The target, a CBS domain-containing protein from unclassified Mesorhizobium: MVTNVISAPPGASIADIVNLMMQHRINNVPIVDRERVVGIVTRTDLLRVLIRTTSKQGTTPPDDDLIRKAILAELQGQSWGGGDLIDVRVSDGVVELTGAIVDERQRKAAIVAAENVAGVGQVKDSLFLGTDPLSVRMVS
The starting binder, a 65-residue minibinder: SNSSEDDEIELEKLKDDAVRAYKIYADAKENPGNYTDEEIDKLEDDALEALGKWLKFAEEYAKRN

This is the structural model for those sequences.
Amino acid sequence: MVTNVISAPPGASIADIVNLMMQHRINNVPIVDRERVVGIVTRTDLLRVLIRTTSKQGTTPPDDDLIRKAILAELQGQSWGGGDLIDVRVSDGVVELTGAIVDERQRKAAIVAAENVAGVGQVKDSLFLGTDPLSVRMVS
Amino acid sequence: SNSSEDDEIELEKLKDDAVRAYKIYADAKENPGNYTDEEIDKLEDDALEALGKWLKFAEEYAKRN
Repeated sequence: MVTNVISAPPGASIADIVNLMMQHRINNVPIVDRERVVGIVTRTDLLRVLIRTTSKQGTTPPDDDLIRKAILAELQGQSWGGGDLIDVRVSDGVVELTGAIVDERQRKAAIVAAENVAGVGQVKDSLFLGTDPLSVRMVS
Repeated sequence: SNSSEDDEIELEKLKDDAVRAYKIYADAKENPGNYTDEEIDKLEDDALEALGKWLKFAEEYAKRN
């Protein structure tokens, strides 16, 4: 039984998790609720947010790329700044929204924005709440 | 007037900082002969710290707006 494991509660923000990793020089932070491990967040999980941000200009077929650009334009028109943290992938008219939201109301707004674009058949929601470390694991 | 505009400017700066730190780290990973393991670990830490700052500020911004 390890009695001195560095952990975080379920409500810890990503910033809190990063601080724990840096302060204690650890690569993994268990998420513990009432002495039960309910998840684990890794450095790789966190870096995937940045990978997606830097890779959103990946290669896509021309038709899907037009849909992707239209959705990004629609998200940029949202007052809450939806294009900053959200990435859009399109394959055969199927849209996958990935990346972070900071408020659950943004999830619905992003889905509606994507659905409003011509050519969109289905929207898959792979967004995670940036204040929930377990959501970061789900996206990766 | 300036607090909301200042917040949006800061949010974009923090995002740019995190993206920049990650690109430096990623470049170092692709060219390992030019960096020590310790240097690469430092670049990883920098990228994670920048990510944390960006997303913490984004959370606070969303609460105000």

CBS domains are common regulatory modules, and many of them bind adenosine-containing ligands. The site here is mostly greasy with charged edges. Target helices supply Ile14, Ala15, Val18 and Met22, then Arg43, Leu46, Leu47, Leu50 and Ile51, and also Asp84 and Leu85. Asp87 sits on a strand, while Ser13, Thr54, Val102, Asp103, Phe128 and Thr131 lie in loops.

The binder lays two helices across this surface. On helix 1, Val19, Tyr22, Lys23 and Tyr25 face the Leu47 to Thr54 stretch. On helix 2, Glu44 and Asp45 form salt bridges with Arg43, Leu48 and Leu51 cover the leucines, and Leu55, Lys56, Glu59 and Ala62 continue from Ile14 to Val102. Every structure and every outcome below comes from a computer model; nothing has been tested in an assay, so whether any of these proteins really binds is unknown.

The first mutant is Glu44Val/Tyr61Val, on helix 2. Glu44 pairs with the target's Arg43 and rests against Leu47; Tyr61 has no steady contact. What does this do to binding?

Prediction: improvement. Val44 still lies against Arg43 and Leu47, and the binder's Asp41 picks up a salt bridge with Arg43. That new pairing may make up for the charge lost at 44, though the two swaps can't be separated. Both carry forward.

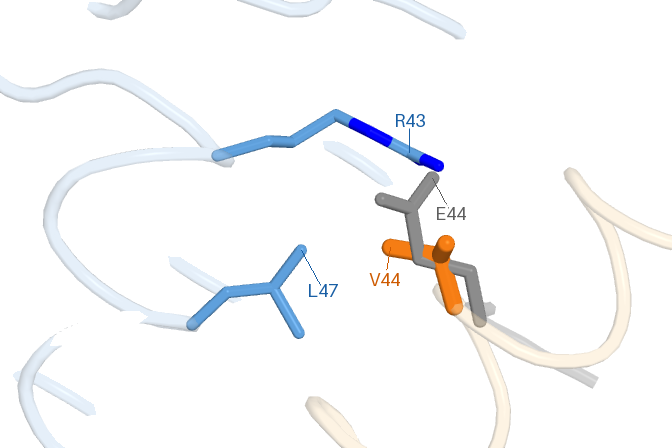
Close-up of Glu44Val, with the old side chain in gray, the new one in orange and the target's Arg43 and Leu47 in blue. Here and below, any dashes link polar atoms that lie close in one sampled model; a bond that most other predictions lack is treated as absent in the text.

Next comes Tyr22Arg/Glu49Leu/Gly52Tyr/Ala58Phe. Tyr22 sits on the target's Leu50 and Ile51, Glu49 on Met22 and Ala58 on Leu85, while Gly52 only grazes Ala15. Is it correct to say that this mutant outperforms the working design?

Prediction: incorrect; it falls far behind. The model can't place the mutant with any confidence, so there are no new contacts to read. One likely problem is Arg22, which brings a positive charge to a greasy patch, but four swaps arrived together. The working design stays put.

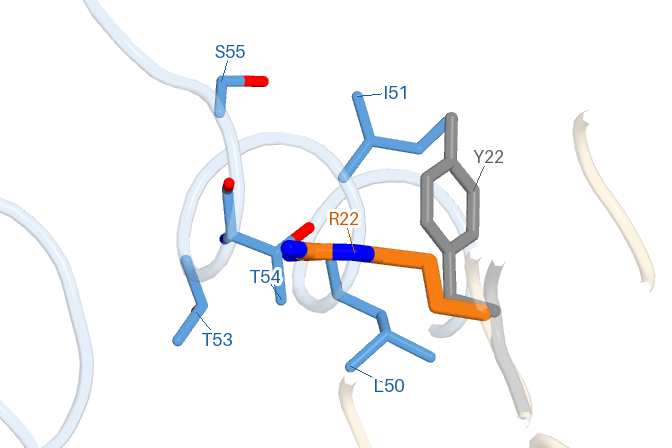
Close-up of Tyr22Arg, laid onto the earlier design's pose, near the target's Leu50, Ile51, Thr53, Thr54 and Ser55.

Glu59Asp is a single swap near the end of helix 2, where Glu59 lies against the target's Val102 and Thr131. Asp keeps the negative charge but is one carbon shorter. Any binding benefit?

Prediction: none; it's a liability, and the working design is kept. The mutant's pose is too uncertain to show what replaces the old contacts. With the charge unchanged, the shorter reach is the likeliest reason.

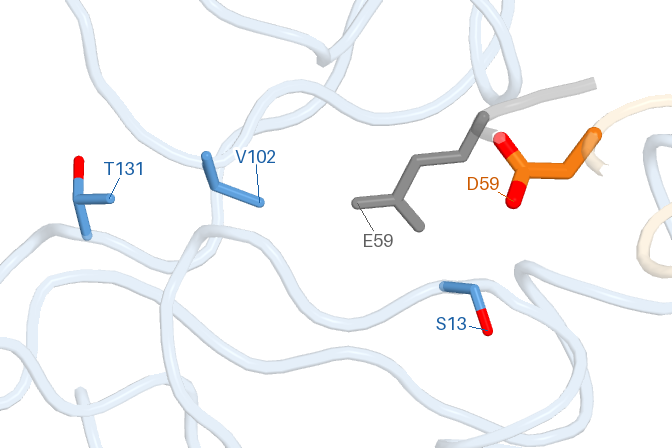
Close-up of Glu59Asp, with the target's Ser13, Val102 and Thr131.

Leu11Ile/Leu48Phe touches both helices. Leu11 has only a marginal contact with the target's Asp84, whereas Leu48 is central, set against Val18, Arg43, Leu46 and Leu47. Does this mutant enhance binding?

Prediction: no, binding is diminished, and neither swap is kept. No reliable pose comes back, so the contacts can't say which swap is to blame. Phe is bulkier than Leu and may be hard to fit at such a crowded position.

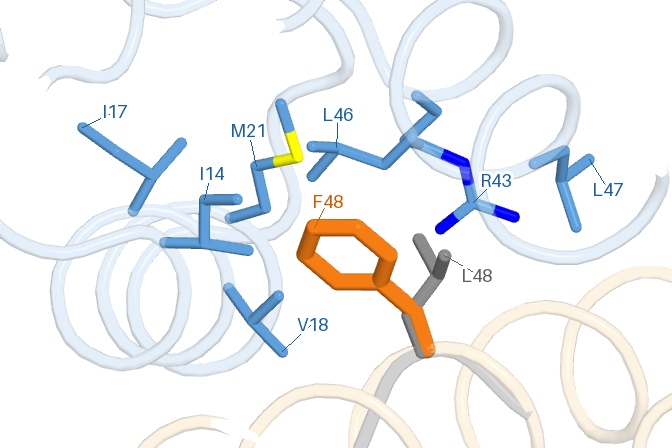
Close-up of Leu48Phe, laid onto the earlier design's pose, with the target's Ile14, Ile17, Val18, Met21, Arg43, Leu46 and Leu47.

Now Trp54Phe/Leu55Tyr/Asn65Gly. Trp54 covers the target's Thr53 and Leu85, Leu55 meets Ile14 and Phe128, and Asn65, at the binder's tail, hydrogen-bonds to the backbone of Ser79. Better binder, worse binder, or equivalent?

Prediction: worse binder, so the working design stands. Once more the model is unsure where the mutant sits. Phe offers less surface than Trp, which may cost contact at 54, but the other two swaps could matter just as much.

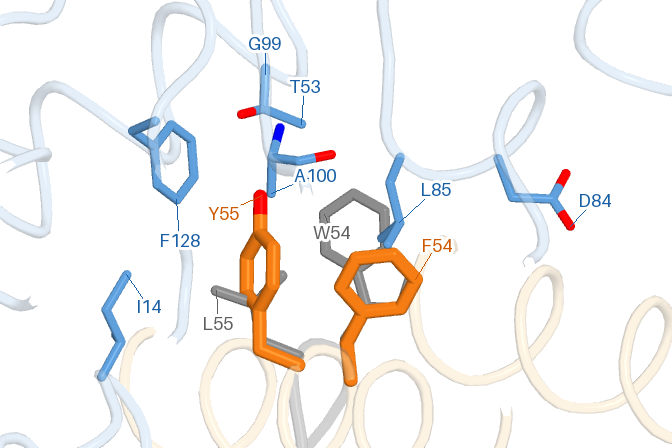
Close-up of Leu55Tyr and Trp54Phe, laid onto the earlier design's pose, with the target's Ile14, Thr53, Asp84, Leu85, Gly99, Ala100 and Phe128.

Glu12Lys/Val44Glu/Ala62His restores the original Glu at 44. Val44 touches the target's Arg43 and Leu47, Ala62 touches Val102, and Glu12 has no steady contact. How does this mutant bind compared with the working design?

Prediction: it binds more tightly, and all three swaps are adopted. His62 now reaches Val102 and Asp103 and hydrogen-bonds to Asp103 and Gln106. Glu44 keeps Leu47, and the binder's Lys15 gains a salt bridge with Asp87, while Asp41 loses its own with Arg43. A polar ring suits this polar loop better than a small methyl group, which may be part of the gain, though no swap was tested alone.

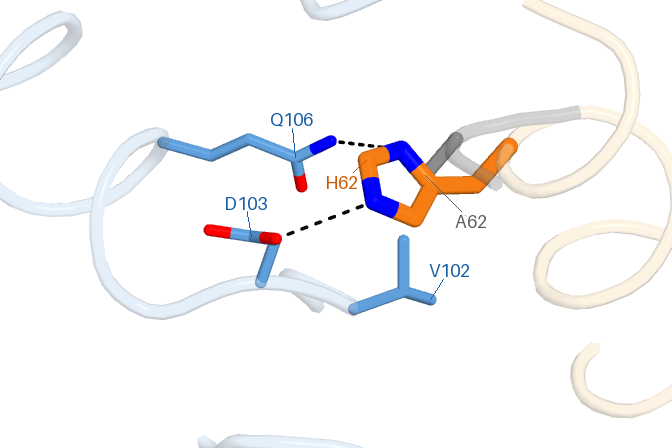
Close-up of Ala62His, with the target's Val102, Asp103 and Gln106.

Leu55Thr/Glu59Gln returns to two familiar positions on helix 2. Leu55 lies against the target's Ile14 and Phe128, and Glu59 against Thr131. What is the consequence?

Prediction: decline, and a large one; the working design is unchanged. Thr55 keeps Ile14 but not Phe128, and Gln59 has no steady contact. Elsewhere Lys15 loses its salt bridge with Asp87 and His62 its hydrogen bond to Asp103. The likely reason is this spread of losses rather than any one of them.

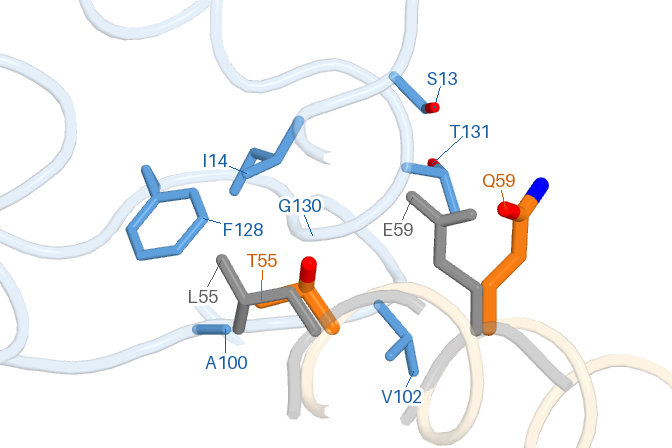
Close-up of Leu55Thr and Glu59Gln, with the target's Ser13, Ile14, Ala100, Val102, Phe128, Gly130 and Thr131.

Tyr25His/Leu51Trp/Lys56Val/Glu59Tyr changes four contact residues. Tyr25 rests on the target's Leu47, Leu51 on Leu46 and Leu50, Lys56 on Ala15 and Glu59 on Thr131. Is it correct to say that this mutant outperforms the working design?

Prediction: incorrect; it does far worse and is dropped. The modelled pose isn't dependable enough to trace the damage. Trp is much larger than Leu and may crowd position 51, but any of the four could contribute.

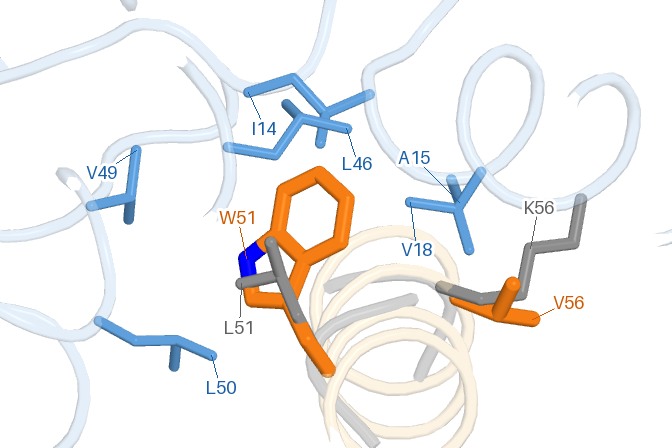
Close-up of Leu51Trp and Lys56Val, laid onto the earlier design's pose, with the target's Ile14, Ala15, Val18, Leu46, Val49 and Leu50.

Arg20Asp reverses a charge on helix 1. Arg20 has no steady contact with the target. Any binding benefit?

Prediction: no benefit, no harm; the two are about level, and Arg20 stays. Asp20 makes no steady contact either, which probably explains why even a full charge reversal matters so little.

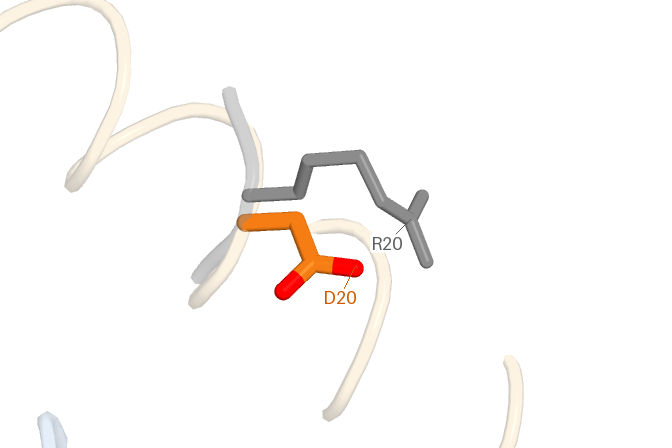
Close-up of Arg20Asp, where no target residue is close enough to be drawn.

Leu11Gln tests position 11 by itself. Leu11 makes slight contact with the target's Asp84 and Leu85. Is binding enhanced?

Prediction: no, it's essentially unaltered, and Leu11 is retained. Gln11 still lies against Leu85. Trading a greasy side chain for a neutral polar one probably costs little where the original contact is so light.

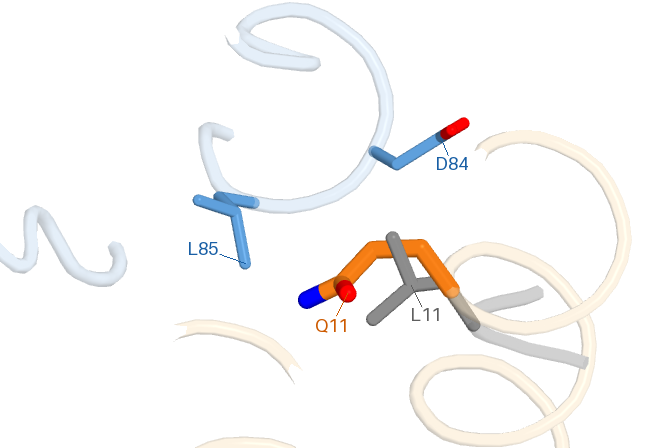
Close-up of Leu11Gln, with the target's Asp84 and Leu85.

Glu49Ile is another lone swap, in the middle of helix 2. Glu49 has only a faint contact with the target's Val18. Better binder, worse binder, or equivalent?

Prediction: better binder, and Ile49 joins the working design. It now sits against Met22, although Lys23 gives up its contact with Thr54. The likely reason is polarity: a greasy side chain suits Met22 better than a charged one. Leu49 appeared earlier in a failing mutant, but with three other swaps, so it doesn't contradict this.

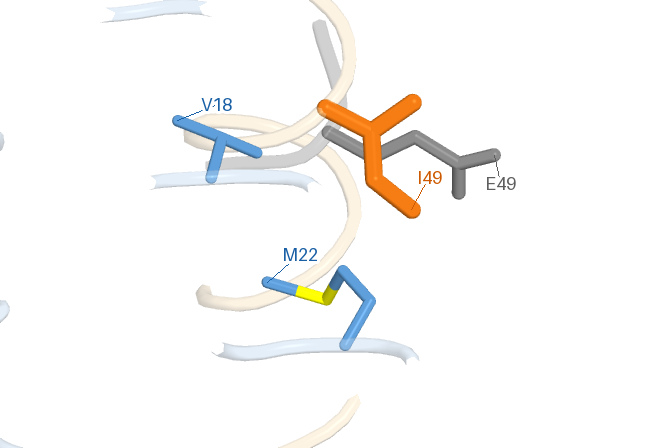
Close-up of Glu49Ile, with the target's Val18 and Met22.

Glu8Pro/Leu48Lys/Trp54Met spans both helices. Glu8 barely reaches the target's Asp84, Leu48 lies among Met22, Arg43, Leu46 and Leu47, and Trp54 covers Thr53 and Leu85. How does this mutant bind compared with the working design?

Prediction: it binds far more weakly, and nothing is carried over. The model settles on no clear pose. Lys48 would put a positive charge near Arg43 and among greasy residues, a plausible fault, but the trio can't be untangled.

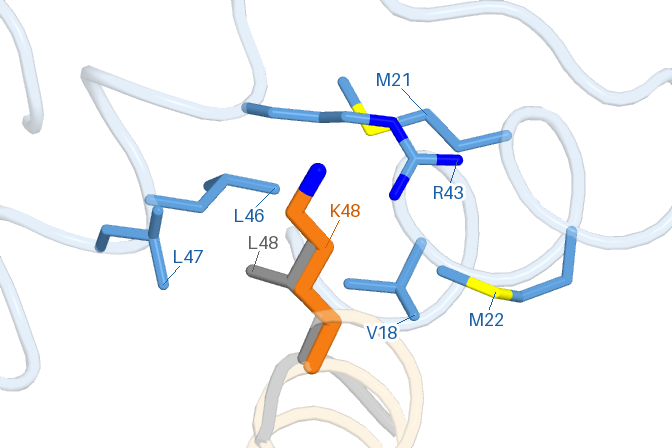
Close-up of Leu48Lys, laid onto the earlier design's pose, with the target's Val18, Met21, Met22, Arg43, Leu46 and Leu47.

Leu11Asp/Tyr25Asp/Leu51Met follows. Leu11 touches the target's Asp84, Tyr25 sits on Leu47, and Leu51 meets Ile14, Leu46 and Leu50. What happens to binding?

Prediction: decline, again a large one, so the working design holds. There is no reliable structure to compare. The two new negative charges look poorly matched, one facing Asp84 and the other Leu47, but Met51 can't be cleared.

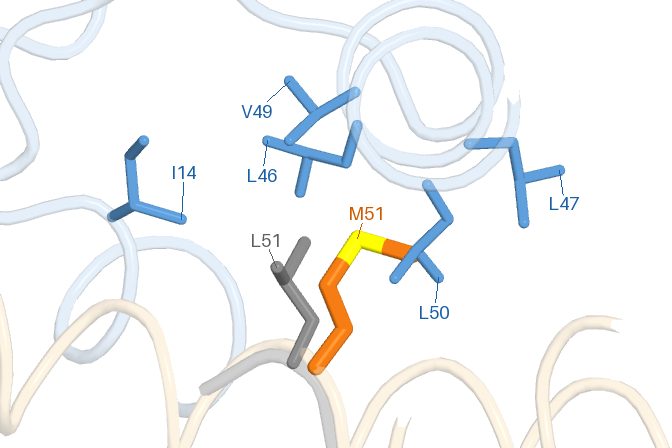
Close-up of Leu51Met, laid onto the earlier design's pose, with the target's Ile14, Leu46, Leu47, Val49 and Leu50.

Tyr25Phe/Leu48Tyr/Lys56Trp/Ala58Trp is all aromatic. Tyr25 rests on the target's Leu47, Leu48 on Met22, Arg43, Leu46 and Leu47, Lys56 on Ala15 and Ala58 on Leu85. Is it correct to say that this mutant outperforms the working design?

Prediction: incorrect; it trails by a wide margin, and all four swaps are discarded. The contacts can't explain why, since the pose is unclear. Bulk is a fair suspect: three of the new side chains are larger than the ones they replace.

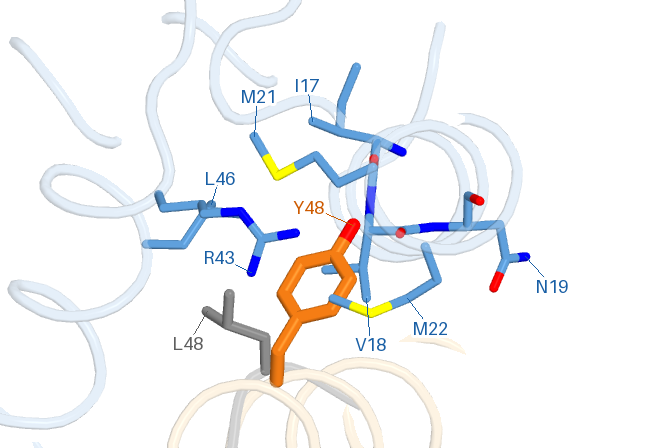
Close-up of Leu48Tyr, laid onto the earlier design's pose, with the target's Ile17, Val18, Asn19, Met21, Met22, Arg43 and Leu46.

Val19Ala/Tyr22Asn/Glu44Asp trims three contact residues. Val19 touches the target's Thr54, Tyr22 spans Leu47, Leu50, Ile51 and Thr54, and Glu44 pairs with Arg43 while resting on Leu47. Any binding benefit?

Prediction: none; it's a serious liability, and the working design remains. The mutant has no well-defined pose. Every swap makes the side chain smaller, so lost contact surface is the natural inference, with no way to share out the blame.

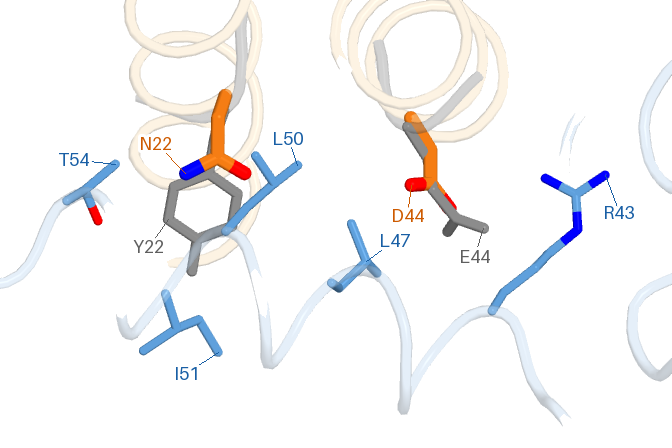
Close-up of Tyr22Asn and Glu44Asp, laid onto the earlier design's pose, with the target's Arg43, Leu47, Leu50, Ile51 and Thr54.

Glu8Ala/Leu43Tyr/Leu55Ala/Glu60Asp is next. Glu8 just grazes the target's Asp84, Leu55 sits on Ile14 and Phe128, and the binder's Leu43 and Glu60 have no steady contact. Is binding enhanced?

Prediction: yes, enhanced, and all four swaps are taken up. Ala55 keeps Ile14 and gives up Phe128, which Leu51 now covers. Leu11 gains Leu85 and Trp54 gains Gly99, while Trp54 and Ala58 leave Leu85 and His62 loses Gln106. The smaller Ala55 may make room for its neighbors, but four swaps share the result.

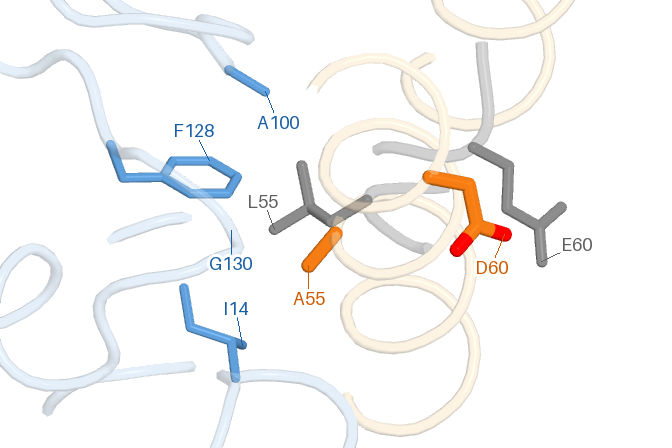
Close-up of Leu55Ala and Glu60Asp, with the target's Ile14, Ala100, Phe128 and Gly130.

That mutant is the overall best, predicted to bind far better than the starting design, with a confidently modelled interface: SNSSEDDAIELKKLKDDAVRAYKIYADAKENPGNYTDEEIDKYEDDALIALGKWAKFAEDVHKRN

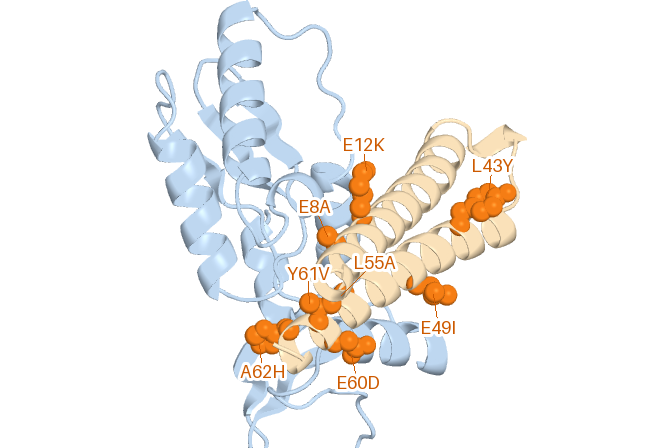
The whole final complex, with the target in pale blue, the binder in pale orange and the side chains that differ from the start as orange spheres.

So what does this target want from a binder? The predictions favor a greasy core with charges at its rim. Leu48 and Leu51 cover the target's Leu46 to Leu50 ridge, and every mutant that replaced either, with aromatics, Lys or Met, fared worse, always alongside other swaps. Tyr22 and Tyr25 follow the same pattern on helix 1, as does Trp54 near Thr53 and the Gly99 loop. Position 49 gives the clearest gain: on its own, Ile beats Glu beside Met22.

Position 59 gives the clearest warning. Asp alone weakens predicted binding, so the longer Glu, which ends up hydrogen-bonded to Ser13 and against Thr131, is worth keeping. At 55, small and greasy looks best: Ala came with a gain, Tyr and Thr with losses, all in company. His62 suits the Val102 and Asp103 loop, though it too was never isolated.

Among the charges, Lys15 pairs with Asp87, and Glu44 and Asp45 with Arg43. Position 44 is less strict than it looks, since Val and Glu each appeared in improved mutants. Positions 11 and 20 tolerate at least one polar swap each, Gln and Asp, so they offer little leverage. What the predictions advise against is charge within the leucine patch, extra bulk at filled positions, and changing several contact residues at once, which often costs a great deal and hides the reason.